# Side-chain chemistry of a minibinder against a DUF4232 domain

A binder at this site on the DUF4232 domain-containing protein from Acidobacteriaceae has to cover a chemically mixed surface. Acidic side chains, an arginine and several nonpolar groups lie across strands, loops and short helices. Covering the nonpolar groups can be favorable, but burying a charge without a partner is costly.

Target sequence: MAFVTMGLATAGTAQMPAKKLMKHPKPCPASWLSLALDPENGTFNGMSHSGTLLVLRNLGPMACTVPALPRLRFEDAHHHPLDVTRKAPVGMHPGPVMLPVVVPPNAELTSRLLWVDGDVFGDSSGSGSSASPEYLRVSLRGPVSAPANSDKNARSLRTAFHGTMYGPKGKPPEYTQTPLRRDPAWCGDRK

Starting binder, an 88-residue minibinder: DNDVATYERFARILREIIRRSDDPELRARLRELLAEVERQLARARRRRRYTEEDDQAYIEARRKVKQLLRIYRELRARRGGRRRGRAA

Structure prediction before any mutation:
């Protein structure tokens, strides 16, 4: 019983749980998050495209995770999903999987959305496709989107959206979406 | 509750760039925005419930802070040549 193993057991009382090594933050409950859009006075607009920041805030008490590239659903005025497709990410760093992003309490993450806002796809044979969503729904995490008629999906957030989106004839309108990240504006001088 | 920390952070950002800015017009705009942010901070300390109006106030504040921070950085980048001589 050689103990005073204890001599260092007082050091062992530091018993620092792995929490100093960072427990895995859990996925954010929807009730902790605020979702809003910020077009920044048209900063992202071009000749035939529009854009906005998607701004996601953690108002909860603890750090939590969200998908880096959350699934979006554009909805009409009656909350029915519209057929709008995310453009395949070209030039985005791939890897088979994007890791979840940690959002600390009181912090925000942003993503940039861009879409074609004029019918550059139409010609003498007809118009390109279009959709005029009134809402944007962001899925936080889930293997499969909740059914469209389920309003109890605690794993998604909805916000108002204003824009008309265009796409090629016979194909849904497309948008691009960047991964959620800390907005570089808040990173100080080092960048 | 959590907005208290958020608006405190905005106030810190604004005070820092006020301190660093040489441009009197920008400093005046920054001080005006700082006063607005401090009003929002006081409101956040008193309110009992978070509402959709609070989301809108946050988006407005973040947009304005970000805009003035961008202007500050642009002016600073042009003035950076001042220490090294004239950038011609």
């Amino acid at each position: 019983m050689a103990f005073v193993t204890m001599g260092l057991a007082t050091a062992g009382t530091a018993q620092m749980p792995a929490k100093k090594l960072m427990k895995h933050p859990k996925p954010c409950p929807a009730s902790w998050l605020s979702l809003a859009l910020d077009p920044e006075n048209g900063t992202f607009n071009g000749m035939s495209h529009s854009g906005t920041l998607l701004v996601l805030r953690n108002l909860g008490p603890m750090a939590c995770t969200v998908p880096a590239l959350p699934r979006l659903r554009f909805e009409d005025a009656h909350h029915h999903p519209l057929d709008v497709t995310r453009k395949a990410p070209v030039g985005m760093h791939p890897g088979p999987v994007m890791l979840p992003v940690v959002v600390p309490p009181n912090a925000e993450l942003t993503s940039r959305l861009l879409w074609v806002d004029g019918d550059v796809f139409g010609d003498s044979s007809g118009s390109g496709s279009s959709a005029s969503p009134e809402y944007l729904r962001v899925s936080l995490r889930g293997p499969v989107s909740a059914p469209a008629n389920s309003d109890k999906n605690a794993r998604s957030l909805r916000t108002a959206f204003h824009g008309t989106m265009y796409g090629p004839k016979g194909k849904p309108p497309e948008y691009t979406q960047t991964p959620l990240r800390r907005d570089p504006a808040w990173c100080g001088d080092r960048k | 509750d959590n907005d208290v920390a958020t608006y405190e952070r905005f106030a810190r950002i604004l005070r820092e760039i006020i301190r660093r800015s040489d441009d009197p017009e920008l400093r005046a705009r920054l001080r005006e925005l700082l006063a607005e942010v401090e009003r929002q901070l006081a409101r956040a300390r008193r309110r009992r419930r978070y509402t959709e109006e609070d989301d809108q106030a946050y988006i407005e504040a973040r947009r304005k802070v970000k805009q003035l921070l961008r202007i500050y950085r642009e002016l600073r980048a042009r003035r950076g040549g001042r220490r090294r001589g004239r950038a011609a």

All structures and outcomes here are computed predictions, untested by experiment.

In the starting model, the binder's N-terminal loop and helix 1 lie against target Arg57, Leu59, Asn106 and Trp186. Helix 3 crosses the target's strands and reaches Glu40, Asp183 and Trp186. Each mutant is made from the running best and compared with it.

## D1L

Replacing the binder's N-terminal aspartate with leucine strengthens predicted binding. Asp1 has no stable contact with the target, whereas Leu1 rests against target Trp32 and Leu59. Nearby, binder Asn2 gives up its contacts with target Leu59 and Gly60, binder Asp3 moves against Leu59, and binder Asp55 gains a salt bridge to target Arg57. The likely benefit is that a hydrophobic side chain covers a nonpolar patch poorly suited to a carboxylate. D1L is carried forward.

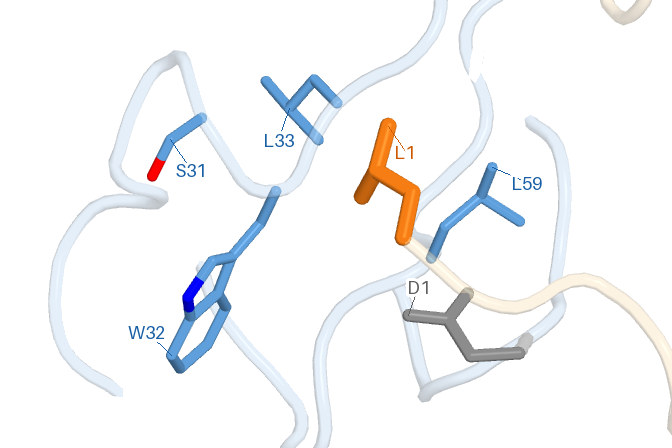
D1L near target Ser31, Trp32, Leu33 and Leu59, with the old binder laid onto the new pose; the old side chain is gray, the new one orange and target residues blue. In every panel, a dashed line is a polar contact in that particular model; the discussion ignores those that don't recur across predictions.

## T6Q

The T6Q mutant, in helix 1, scores above the running best. Binder Thr6 only grazes target Arg57 and Asn106. The longer Gln6 lies against both and hydrogen-bonds to Arg57, so its reach and neutral amide appear to suit this polar spot. Binder Asp3 leaves target Leu59, and binder Arg62 and Arg63 gain some packing. The running best now carries D1L and T6Q.

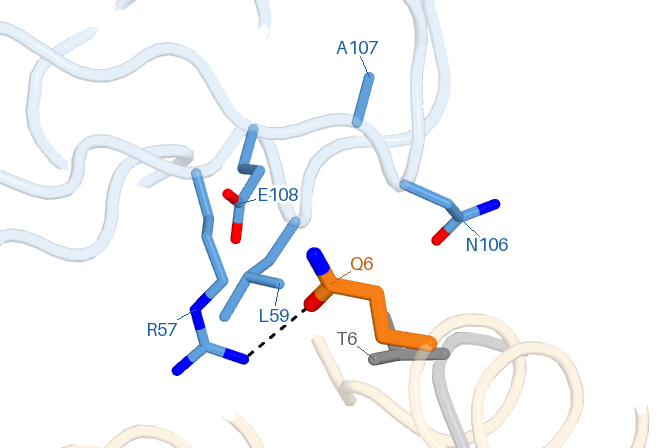
T6Q with target Arg57, Leu59, Asn106, Ala107 and Glu108.

## I13M

Methionine at binder position 13, in helix 1, leaves predicted binding essentially unchanged. Like Ile13, Met13 contacts target Trp186, and it also extends to target Asp189. A nonpolar side chain probably gains little from touching a carboxylate. Ile13 is retained.

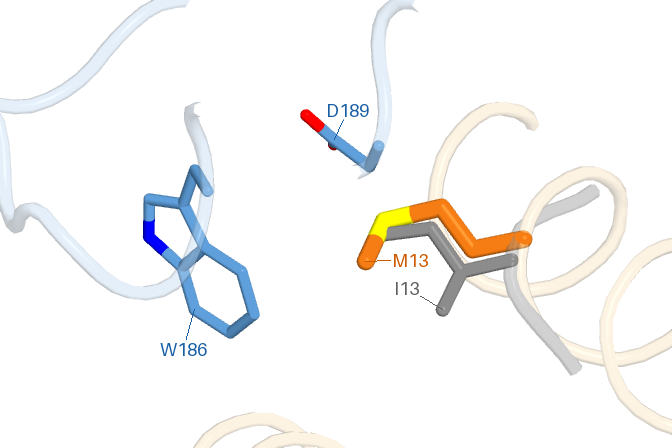
I13M with target Trp186 and Asp189.

## I13L

Leucine at the same position also scores level with the running best. Leu13 makes only marginal contact with target Trp186, less than Ile13 does. Since neither extending nor loosening the contact matters much, this position seems tolerant of different aliphatic shapes. The mutation is not kept.

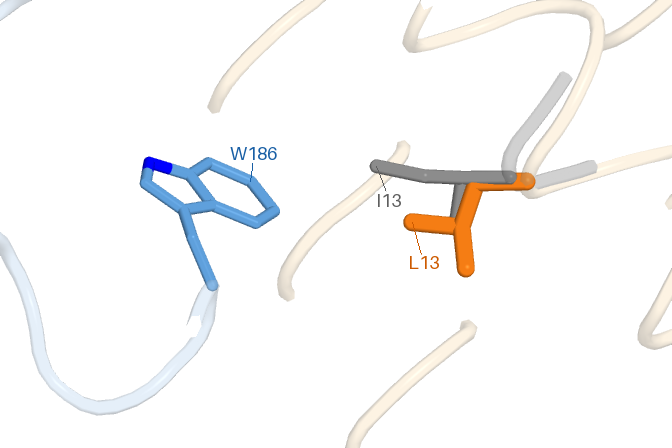
I13L beside target Trp186.

## L69V

Predicted binding is weaker when binder Leu69, in helix 3, becomes valine. Leu69 lies against target Trp186, but the shorter Val69 makes no lasting target contact. Lost coverage of the indole ring is the simplest explanation, although valine's lower helix propensity may contribute. Leu69 stays.

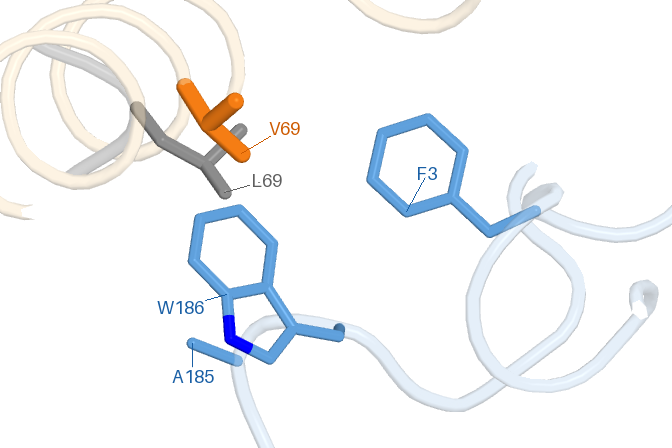
L69V with target Phe3, Ala185 and Trp186.

## R84N

R84N, near the binder's C-terminus, makes no appreciable difference to predicted binding. Neither Arg84 nor Asn84 engages the target. A salt bridge appears elsewhere, between binder Arg73 and target Asp189, without an accompanying benefit. The running best is unchanged.

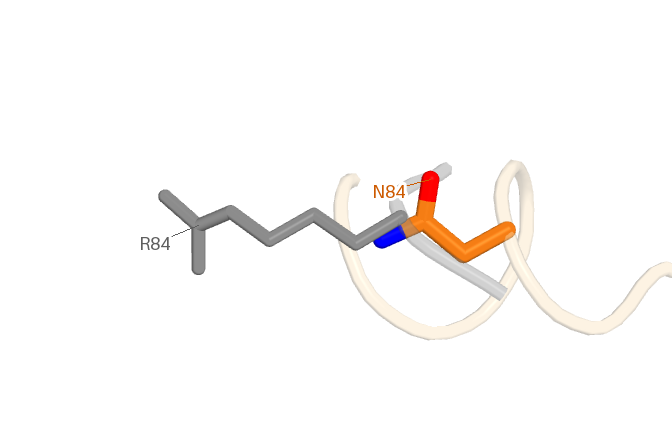
R84N, with no target residue close enough to be drawn.

## A87S

The A87S mutant scores about the same as the running best. Binder position 87, at the far end of helix 3, has no persistent target contact as either alanine or serine, so the added hydroxyl has no partner across the interface. Ala87 is retained.

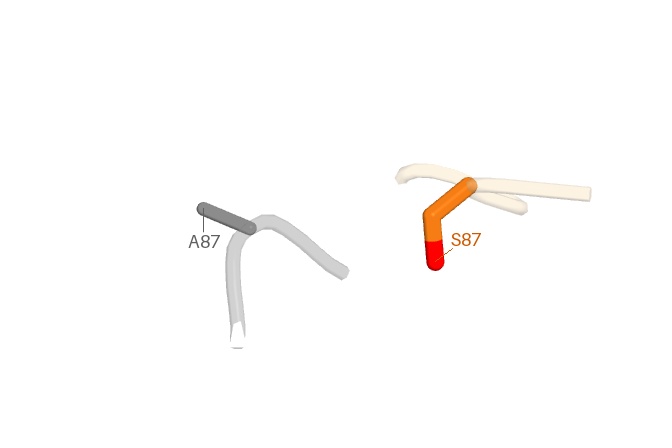
A87S, with the old binder laid onto the new pose and no target residue near enough to show.

## R63Q

Exchanging binder Arg63 in helix 3 for glutamine has little effect on predicted binding. Arg63 lies against target Glu40 and Asn41 but forms no salt bridge. Gln63 instead contacts and hydrogen-bonds to target Asp38, while binder Gln6 adds a hydrogen bond to the backbone of target Asn106. One set of polar contacts apparently substitutes for another, and the mutation is set aside.

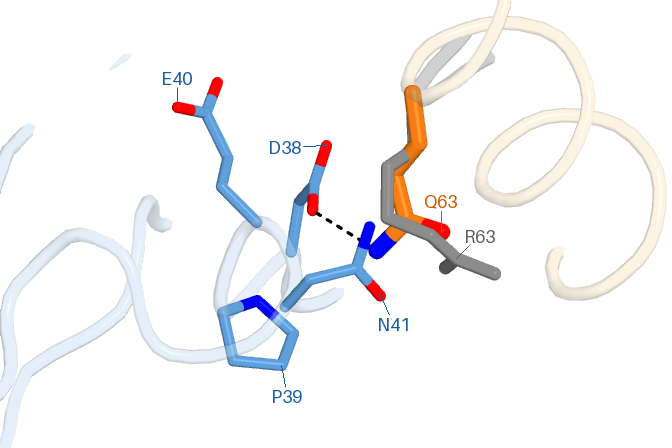
R63Q with target Asp38, Pro39, Glu40 and Asn41.

## Y50F

With phenylalanine in place of the binder's loop residue Tyr50, the design scores on a par with the running best. Removing the hydroxyl eliminates a hydrogen bond to target Arg57, but the ring still rests on target Leu59, and binder Asp3 gains packing against Arg57. The hydroxyl thus seems dispensable, perhaps because Arg57 has other polar partners. Tyr50 remains.

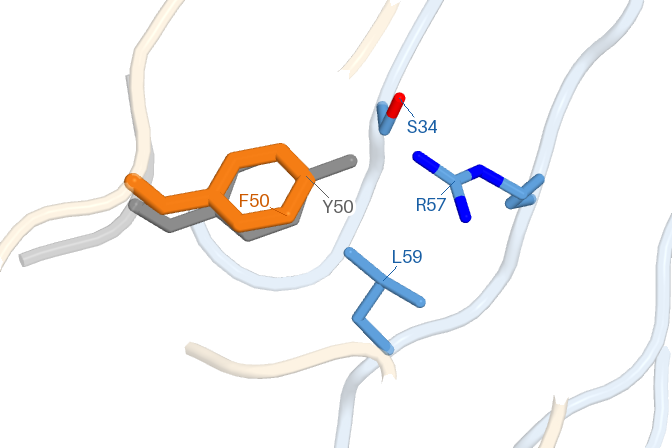
Y50F with target Ser34, Arg57 and Leu59.

## Y58W

The Y58W mutant, in helix 3, scores below the running best. Binder Tyr58 lies against target Arg57 and hydrogen-bonds to target Glu108. Trp58 keeps the Arg57 contact and adds target Val55, but loses that hydrogen bond. Among other shifts, binder Arg62 loses its salt bridge to target Glu40. The larger ring may disturb the surrounding polar network by more than its extra packing repays. Tyr58 is kept.

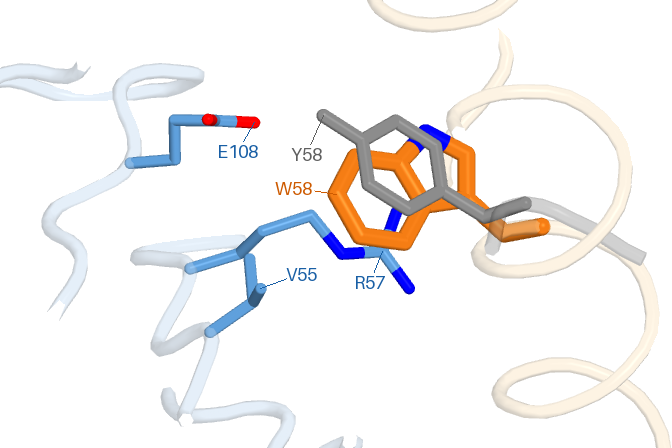
Y58W with target Val55, Arg57 and Glu108.

## R62N

Predicted binding is far weaker with asparagine at binder position 62, in helix 3. Arg62 forms salt bridges with target Asp38, Glu40, Glu108 and Asp183, and packs against target Val55, Glu108 and Trp186. Asn62 hydrogen-bonds to Glu108 and Trp186 and still touches the indole, but the salt bridges are gone. A short, neutral amide presumably can neither span this acidic cluster nor offset its charge. The mutation is rejected.

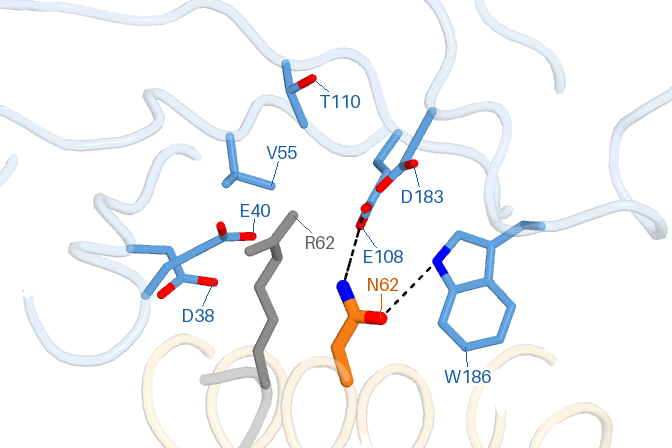
R62N with target Asp38, Glu40, Val55, Glu108, Thr110, Asp183 and Trp186.

## Y58R

Arginine at binder position 58 scores far below the running best. The mutant's modelled placement is too uncertain for its contacts to be read. Arginine removes the tyrosine ring and could bring a positive charge close to target Arg57 and binder Arg62, but that explanation is conjecture. Together with Y58W, the result suggests a specific fit for Tyr58, which stays.

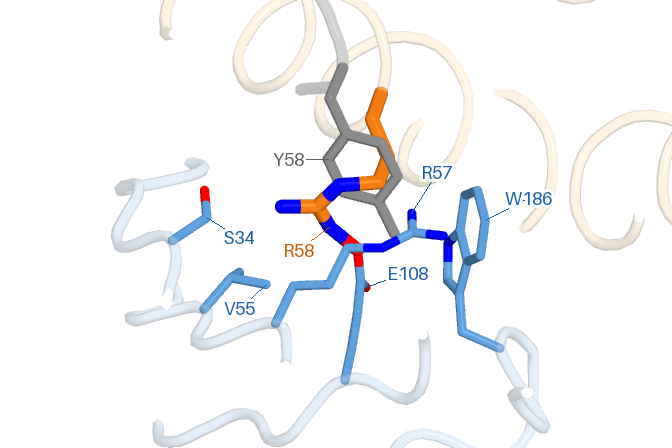
Y58R with target Ser34, Val55, Arg57, Glu108 and Trp186.

## A5P

A5P neither strengthens nor weakens predicted binding noticeably. Binder Ala5 and Pro5 both contact target Asn106. Proline usually disrupts helices, but it is often accommodated in the first turn, which may explain its tolerance this early in helix 1. Ala5 is retained.

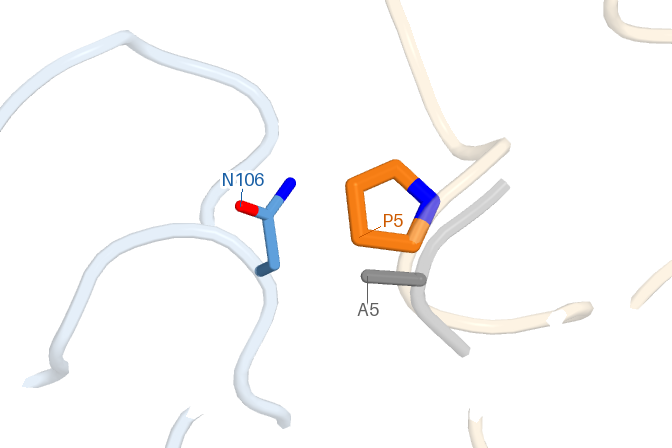
A5P beside target Asn106.

## F10Y

Adding a hydroxyl to binder Phe10, in helix 1, weakens predicted binding. Tyr10 contacts target Trp186 just as Phe10 does, so its own contacts do not explain the loss. Elsewhere, binder Arg62 loses its packing on Trp186, and binder Arg63 and Lys66 lose theirs on target Glu40. The hydroxyl may crowd the interface and shift helix 3. Phe10 stays.

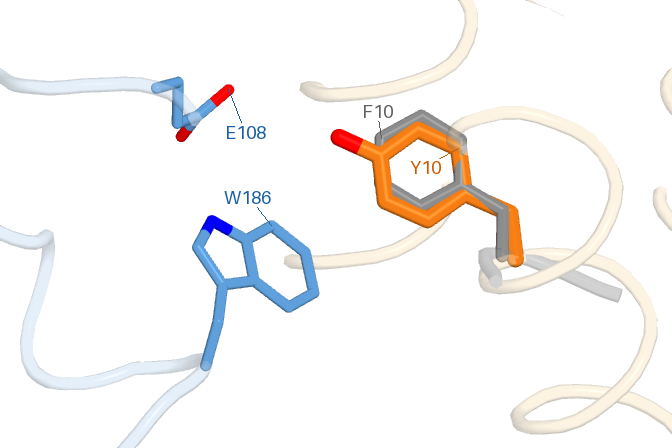
F10Y with target Glu108 and Trp186.

## L1Q

The design scores far below the running best when binder Leu1 becomes glutamine. Gln1 does not hold the contacts with target Trp32 and Leu59, and binder Gln6 loses its packing on target Arg57. Both aspartate and glutamine fail to engage this patch, which suggests that leucine contributes hydrophobic surface beyond simply removing a negative charge. Leu1 is kept.

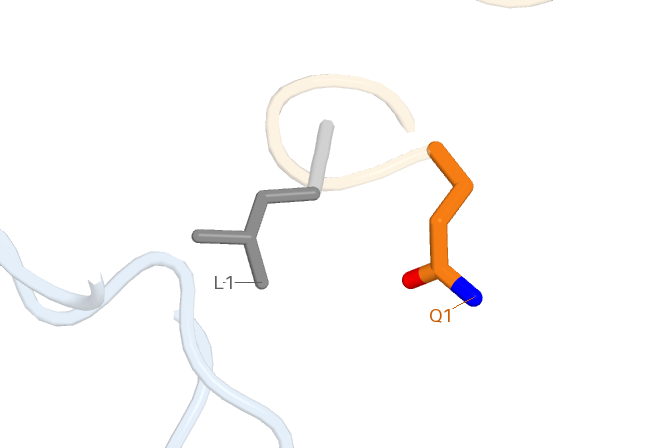
L1Q, with the old binder laid onto the new pose and no target residue close enough to be drawn.

## Q6R

Predicted binding drops sharply with arginine at binder position 6. Gln6 hydrogen-bonds to target Arg57 and lies against it and Asn106. Arg6 abandons these contacts for packing and a salt bridge with target Glu108. It may be repelled by Arg57, and it may compete with binder Tyr58 and Arg62, which already engage Glu108. A new salt bridge is therefore no guarantee of a gain, and Gln6 is retained.

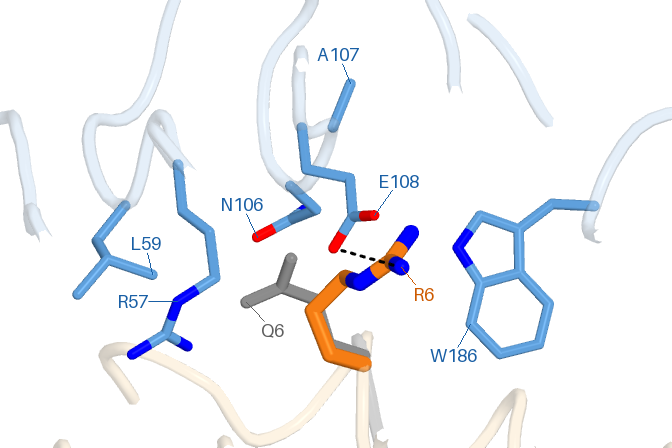
Q6R with target Arg57, Leu59, Asn106, Ala107, Glu108 and Trp186.

## The resulting design

The best design overall carries D1L and T6Q. It scores far above the starting binder, and its interface is predicted with confidence.

Final sequence: LNDVAQYERFARILREIIRRSDDPELRARLRELLAEVERQLARARRRRRYTEEDDQAYIEARRKVKQLLRIYRELRARRGGRRRGRAA

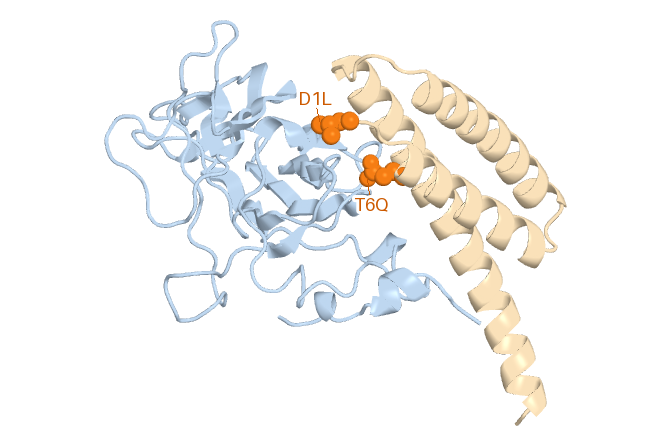
The whole final complex, with the target in pale blue, the binder in pale orange and side chains that differ from the start as orange spheres.

## What the predictions favor at this site

The predictions favor a long, positively charged side chain in the acidic cluster formed by target Asp38, Glu40, Glu108 and Asp183. Binder Arg62 fills this role, and a short amide is a poor substitute. Binder Lys66 also pairs with the cluster, although its contribution is not tested.

Around target Arg57, the favored residues at binder positions 6 and 58 are neutral and able to hydrogen-bond. Gln6 reaches Arg57 and Asn106, while Tyr58 lays its ring against Arg57 and bonds to Glu108. Arginine is best avoided at both positions, as is the bulkier tryptophan at 58.

The nonpolar patches favor hydrophobic side chains of suitable size. Binder Leu1 covers target Trp32 and Leu59, where aspartate and glutamine score lower. Binder Phe10 and Leu69 cover target Trp186, and the predictions disfavor adding a hydroxyl to the former or shortening the latter.

Binder positions 5, 13, 50 and 63 touch the target but tolerate the substitutions tried, and positions 84 and 87 lie away from it. Extra contacts alone do not reliably strengthen predicted binding. The models favor those that match the local chemistry and leave the network around binder Arg62 intact.